Designing a nanobody against a Proteus Rap1a/Tai family immunity protein

The target is a Rap1a/Tai family immunity protein from Proteus: MKKIIFLILLTISPSAFSSAYTAGEIKRFAIASNKAYTKGELSNKELMEASIFQGYVAGIYDSGEGIYYCPPIDATLVTLNKGVIKYILNNRVPDSSSGMSLVVKSLMSAFPCGR

The starting nanobody, numbered sequentially along its chain, is: DVQLVESGGGLVQAGGSLRVSCAASGRTSRIYAMGWFRQAPGKEREFVAAISSSGGSTYYADSVKGRFTISRDSAKNTVYLQMNSLKPEDTAVYYCAASTYLGFFFGRLRRAYQYWGQGTQVTVSS

All structures and outcomes here are computed predictions, not measurements, and real binding may differ.

The first mutant combines Tyr32Leu in CDR1 with Tyr101Phe in CDR3, and its predicted interaction with the target suffers. In the parent, the best design so far, Tyr32 only grazes the target's Ala36. Tyr101 lies against the target's Gln54, Leu77 and Val78 and hydrogen bonds to the Gln54 backbone. Phenylalanine lacks the hydroxyl for that bond, but the mutant cannot be placed reliably, so the cause remains open.

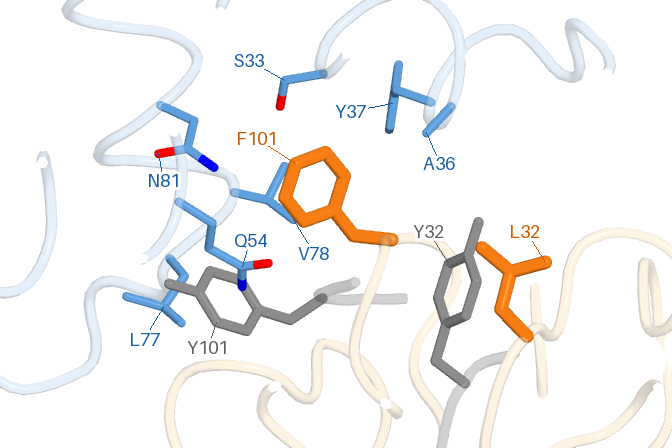
Tyr101Phe and Tyr32Leu near the target's Ala36, Gln54, Leu77 and Val78, with old side chains gray, new ones orange and target residues blue. In every panel, a dashed line is a polar contact in that particular model; the description keeps to bonds found in a majority of the models.

Introduced together into CDR3, Leu102Ile and Gln114Asp are predicted to improve binding. Isoleucine keeps leucine's packing against the target's Leu47 and Ala50 and its backbone hydrogen bond to Gln54, while shifting a packing contact from Ser51 to Gln54. Asp114 keeps Val78 but gives up Thr76. The branched isoleucine may fit this largely nonpolar patch better, though either mutation could be responsible. Both are carried forward into the new parent.

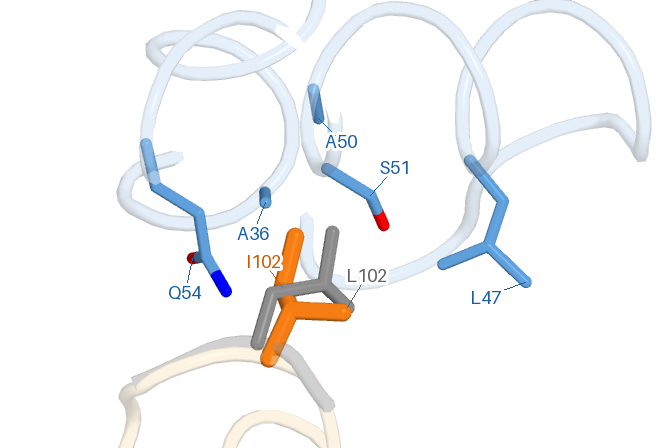
Leu102Ile beside the target's Leu47, Ala50, Ser51 and Gln54.

The Ser29Leu and Tyr101Arg mutant loses a great deal of predicted affinity, and no dependable pose emerges. Ser29, in CDR1, only brushes the target's Gly40, whereas Tyr101 covers Leu77 and Val78. A charged group plausibly suits those hydrophobic side chains poorly, although the added bulk at position 29 may also contribute.

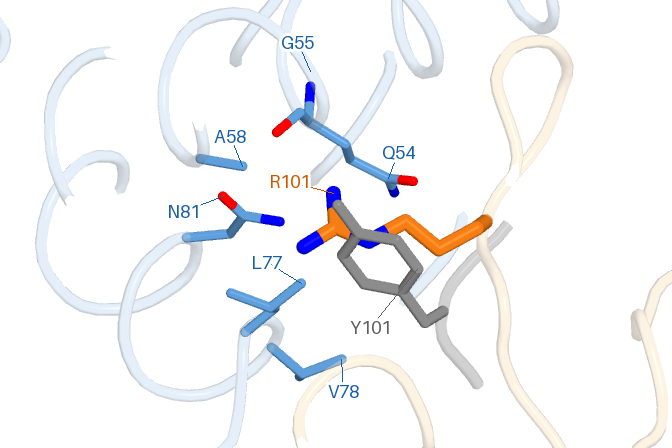
Tyr101Arg among the target's Gln54, Leu77 and Val78.

The prediction places Arg27Lys with Arg111Phe far below the parent, again without a trustworthy pose. In the parent, Arg27 of CDR1 hydrogen bonds to the target's Thr38 backbone. Arg111 of CDR3 bonds through its side chain to the target's Tyr61 and the Ala75 backbone, and pairs backbone to backbone with Leu77. Lysine can still donate hydrogen bonds but a phenylalanine side chain cannot, making position 111 the likelier culprit.

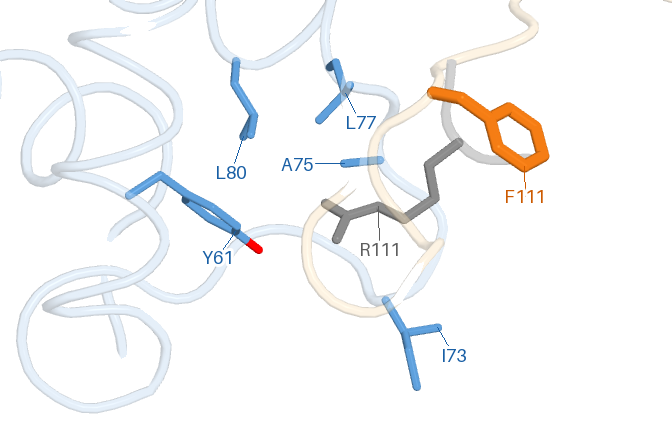
Arg111Phe, laid onto the earlier design's pose, near the target's Tyr61, Ala75 and Leu77.

With Arg27Gly and Tyr101Met, the modelled interaction is essentially unaffected. Gly27 makes no lasting contact, and Met101 loses the hydrogen bond to the target's Gln54 while still packing against Gln54, Leu77 and Val78. This suggests that both lost bonds are dispensable and that a flexible nonpolar chain can stand in for the ring. The parent stays as it is.

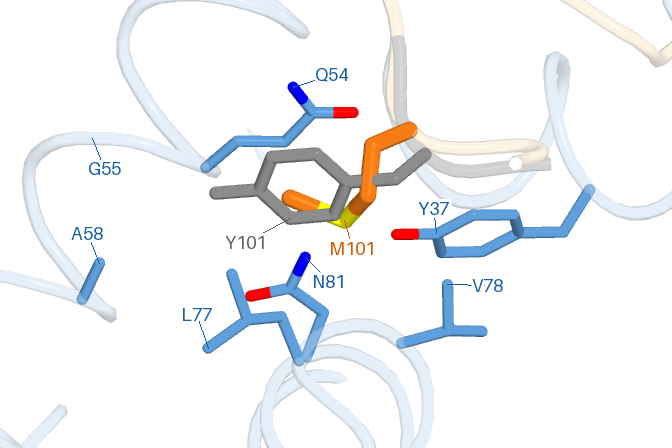
Tyr101Met beside the target's Gln54, Leu77 and Val78.

Thr100Ser and Tyr101Phe together are predicted to impair binding. Serine, like threonine, makes only glancing contact with the target's Tyr37 and Val78. Phe101 keeps tyrosine's packing partners but loses the bond to the Gln54 backbone. Since the methionine mutant also lacks that bond and holds level, the contacts do not fully explain this decline.

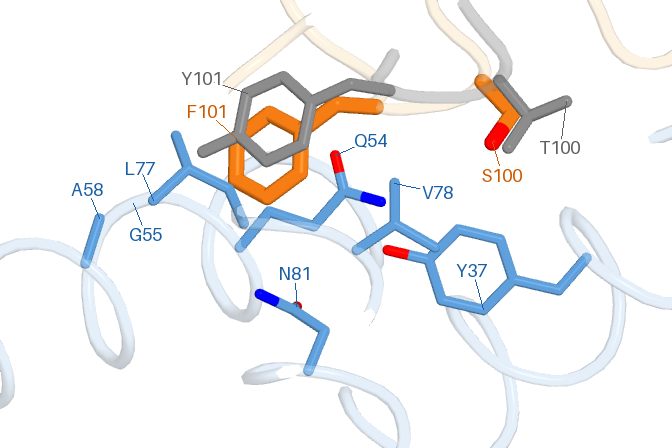
Tyr101Phe and Thr100Ser near the target's Tyr37, Gln54, Leu77 and Val78.

The CDR1 mutant carrying Arg30Met and Tyr32Thr loses predicted affinity. In this parent, Arg30 hydrogen bonds to the target's Tyr37 backbone but sits near the like charge of Lys82, and Tyr32 has no persistent contact. Methionine removes both the bond and the potential repulsion. With the mutant's placement uncertain, these effects cannot be separated from the loss of the ring at position 32.

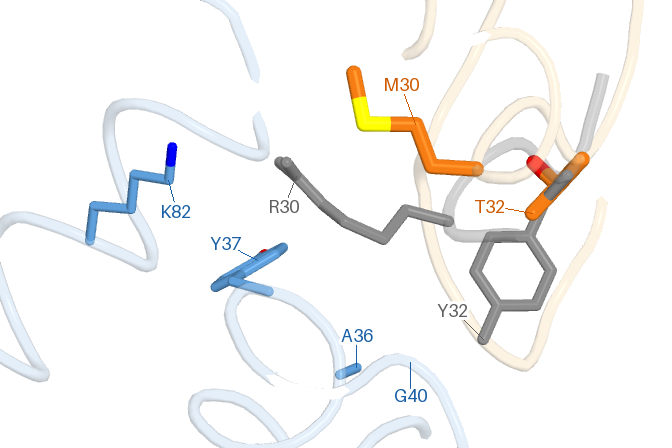
Arg30Met and Tyr32Thr near the target's Ala36, Tyr37 and Lys82.

Arg27Asp with Phe106Met ranks below the parent in the prediction. Asp27 loses the bond to the target's Thr38, and Met106 in CDR3 only skims Leu77, where phenylalanine packs. The glycine mutant tolerates losing the same bond, so the new negative charge or the altered packing may matter more.

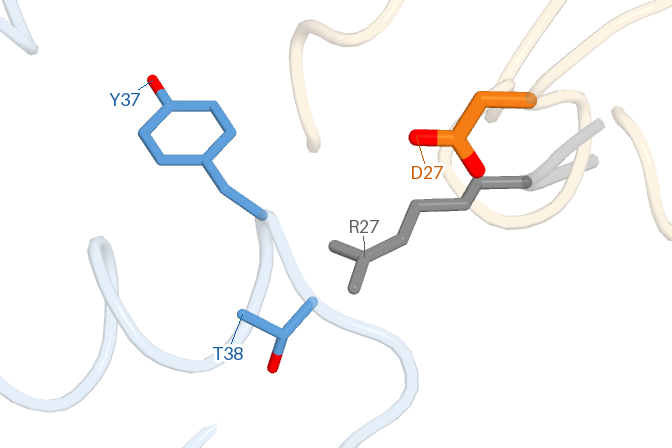
Arg27Asp beside the target's Tyr37 and Thr38.

The predicted interaction also suffers with Tyr101Gln and Phe106Met. Gln101 keeps the target's Leu77 and finds a hydrogen bond to Asn81, but lets go of Gln54 and Val78. Met106 now packs against Ala58 as well as Leu77, while the binder's Arg111 gains packing on Leu77 and its Asp114 bonds to Thr76. These additions apparently do not make up for a polar residue covering less of the patch at position 101, though methionine may share the blame.

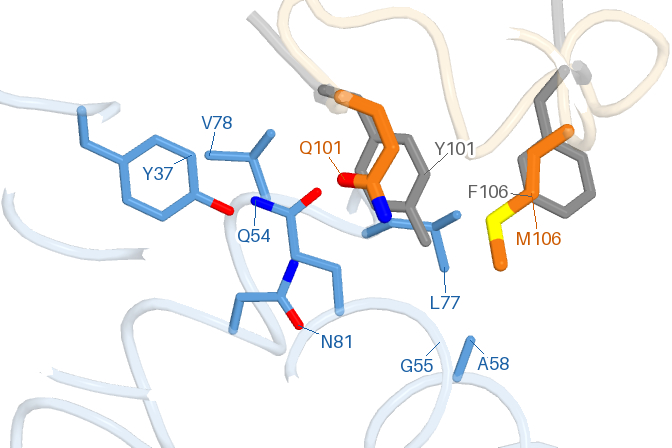
Tyr101Gln and Phe106Met near the target's Ala58, Leu77 and Asn81.

When introduced into the parent, Tyr101Ala and Asp114His are expected to weaken binding, and the pose becomes uncertain. Alanine is probably too short to span the target's Gln54, Leu77 and Val78. Histidine also puts a ring where the small aspartate rests against Val78, so both mutations are suspects.

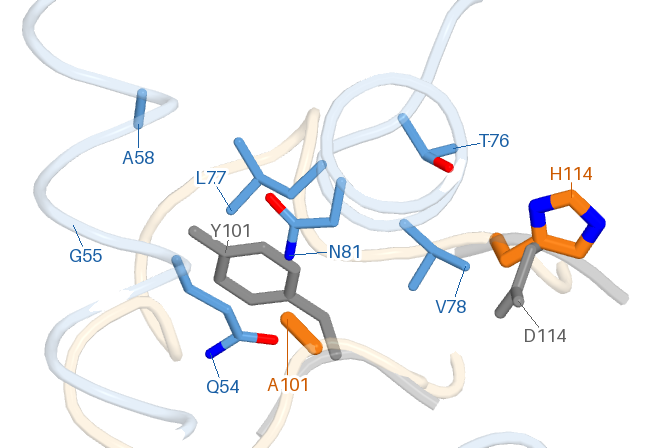
Tyr101Ala and Asp114His near the target's Gln54, Thr76, Leu77 and Val78.

The Arg30Leu and Thr100Gln mutant gains predicted affinity. Leu30 trades arginine's hydrogen bond for packing along the target's Tyr37, Thr38 and Lys39, and removes the positive charge near Lys82. The longer Gln100 packs against Val78, which threonine only grazes. The binder's Tyr32 also settles onto Ala36 and bonds to its backbone, and Asp114 bonds to Thr76. Closer packing and less repulsion could both help, and the pair passes into the new parent.

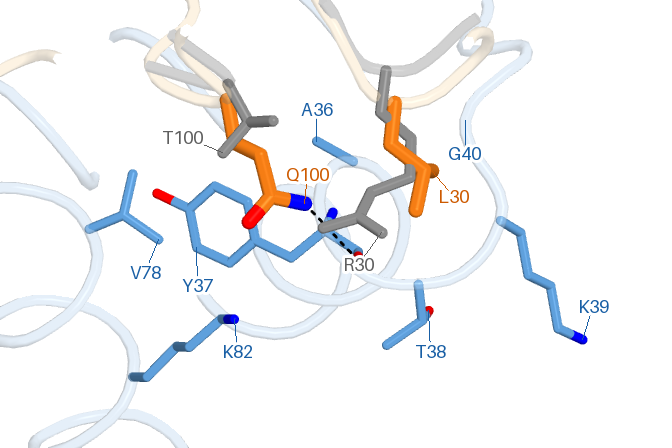
Arg30Leu and Thr100Gln near the target's Tyr37, Thr38, Lys39, Val78 and Lys82.

The prediction puts Leu30Tyr with Tyr113Asn far below this parent. Tyr30 bonds to the target's Thr38 backbone and packs against Thr38, Lys39 and Gly40, but leaves Tyr37. The binder also loses Arg27's bond to Thr38 and Phe106's packing on Leu77. Position 113, in CDR3, hardly meets the target's Thr76 before or after. The larger ring at 30 may displace the binder, or Tyr113 may be needed to support the CDR3 loop.

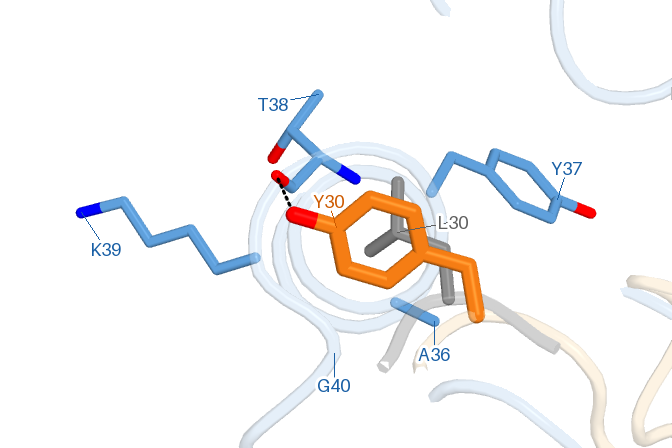
Leu30Tyr beside the target's Tyr37, Thr38, Lys39 and Gly40.

With Gln100Ser and Gly103Phe, both in CDR3, the computed interaction suffers. Ser100 only brushes the target's Tyr37, Gln54 and Val78, and Asp114 loses its bond to Thr76. Phe103 gains a backbone hydrogen bond to Gln54, and Phe106 reaches Ala58. Serine may simply be too short, although replacing a flexible glycine could also strain the loop.

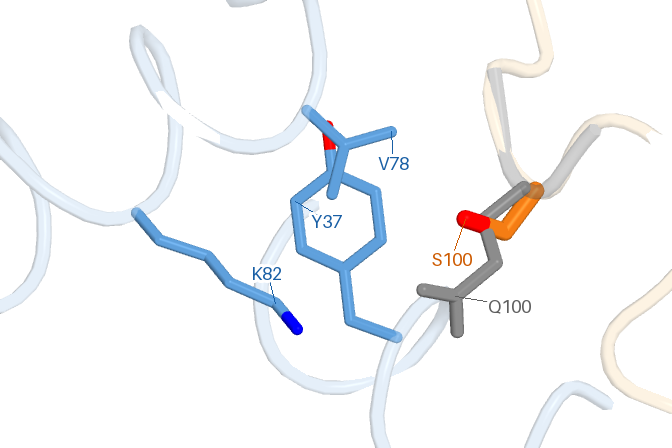
Gln100Ser near the target's Tyr37, Val78 and Lys82.

Leu30Phe and Tyr32Phe are predicted to impair binding. Phe30 retains leucine's partners and adds the target's Gly40, but Phe32 loses both the hydrogen bond and the packing at Ala36. The tyrosine hydroxyl may help seat the ring in this parent, and the extra reach at position 30 evidently does not rescue the pair.

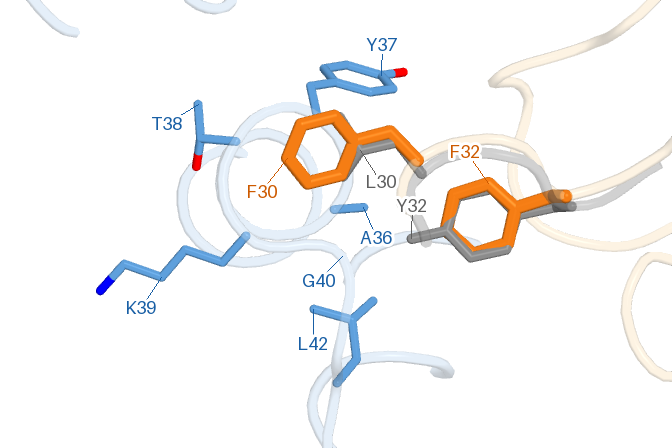
Leu30Phe and Tyr32Phe near the target's Ala36, Tyr37, Thr38, Lys39 and Gly40.

The Tyr113Ser and Asp114Ser mutant shows a large loss of predicted affinity and has no reliable pose. In the parent, Asp114 bonds to the target's Thr76 and packs against Thr76 and Val78, contacts that serine may be too short to keep. Tyr113 contributes little directly, yet both mutants that replace it fare very poorly, hinting at a structural role.

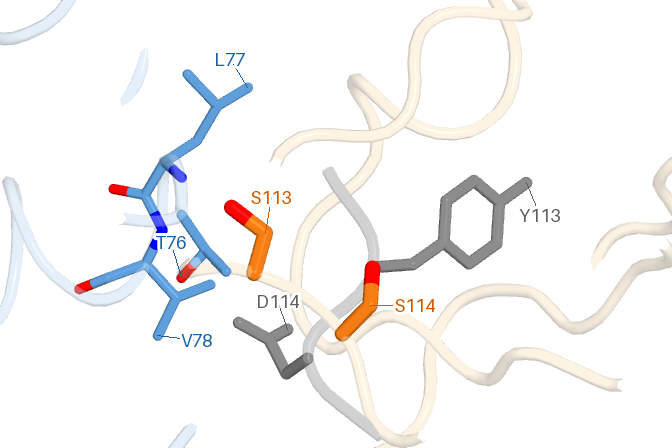
Asp114Ser and Tyr113Ser, laid onto the earlier design's pose, near the target's Thr76, Leu77 and Val78.

Leu30Tyr with Arg111Glu falls far below the parent in the prediction, and its placement is unresolved. The parent's Arg111 packs against the target's Leu77 and pairs with its backbone. Glutamate reverses the charge near the target's acidic Asp62 and Glu65, which could cause repulsion. However, Tyr30 appears in another very poor mutant, so charge may not be the whole story.

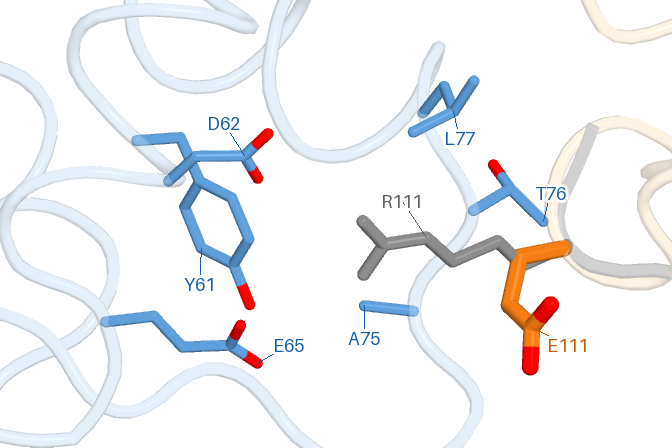
Arg111Glu, laid onto the earlier design's pose, near the target's Asp62, Glu65 and Leu77.

The predicted interaction benefits from Tyr101Trp with Phe106Pro. Trp101 packs against the target's Gln54 and Leu77, giving up tyrosine's hydrogen bond and its Val78 contact. Pro106 only skims Leu77, while the binder's Arg111 gains a salt bridge to Glu65. The broad indole may cover the patch well, or proline may shape the loop to favor the salt bridge, but neither is tested alone. Both are kept.

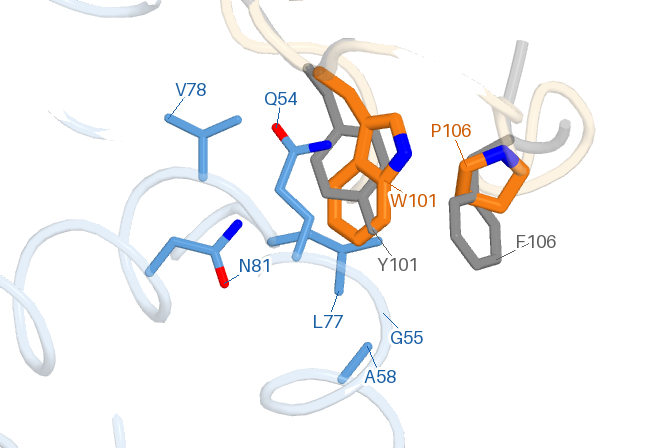
Tyr101Trp and Phe106Pro near the target's Gln54, Ala58 and Leu77.

This mutant is the best design overall, carrying Arg30Leu, Thr100Gln, Tyr101Trp, Leu102Ile, Phe106Pro and Gln114Asp. It is predicted to bind far better than the starting nanobody, with moderate confidence in the modelled interface. Its sequence is: DVQLVESGGGLVQAGGSLRVSCAASGRTSLIYAMGWFRQAPGKEREFVAAISSSGGSTYYADSVKGRFTISRDSAKNTVYLQMNSLKPEDTAVYYCAASQWIGFFPGRLRRAYDYWGQGTQVTVSS

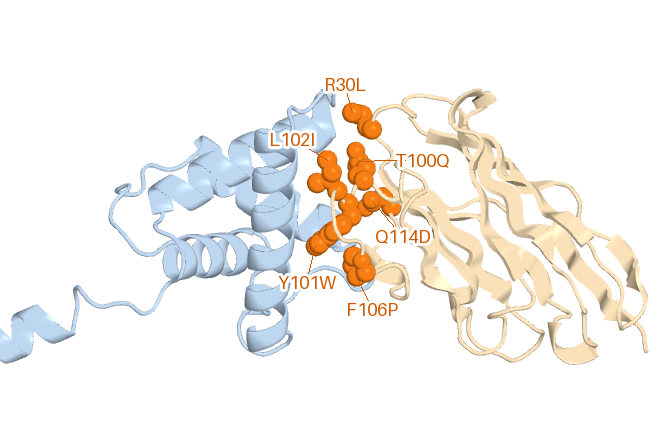
The final complex, with the target pale blue, the binder pale orange and side chains that differ from the start as orange spheres.

Because the mutations come in pairs, preferences at single positions are inferences. The predictions favor a CDR3 that covers the target's helical surface around Gln54, Leu77 and Val78. Binder position 101 suits a large, mostly nonpolar side chain such as tryptophan, although phenylalanine mutants do poorly. Isoleucine at 102 packs against the target's Ala36 and Leu47 in the final model, with its backbone bonded to Gln54. Glutamine at 100 reaches the target's Val78 and hydrogen bonds to Lys82 and the Tyr37 backbone. Arginine at 111 pairs with the target's Glu65 and the Leu77 backbone, and aspartate at 114 engages Thr76 and Val78. Position 106 needs no aromatic ring when proline accompanies Trp101.

In CDR1, the predictions favor leucine at 30 against the target's Tyr37 to Lys39 stretch and tyrosine at 32 against Ala36, while Arg27's bond to Thr38 appears optional. They weigh against aromatic rings at 30, serine at 100, small or strongly polar residues at 101, loss of the arginine at 111, and small polar replacements for Tyr113.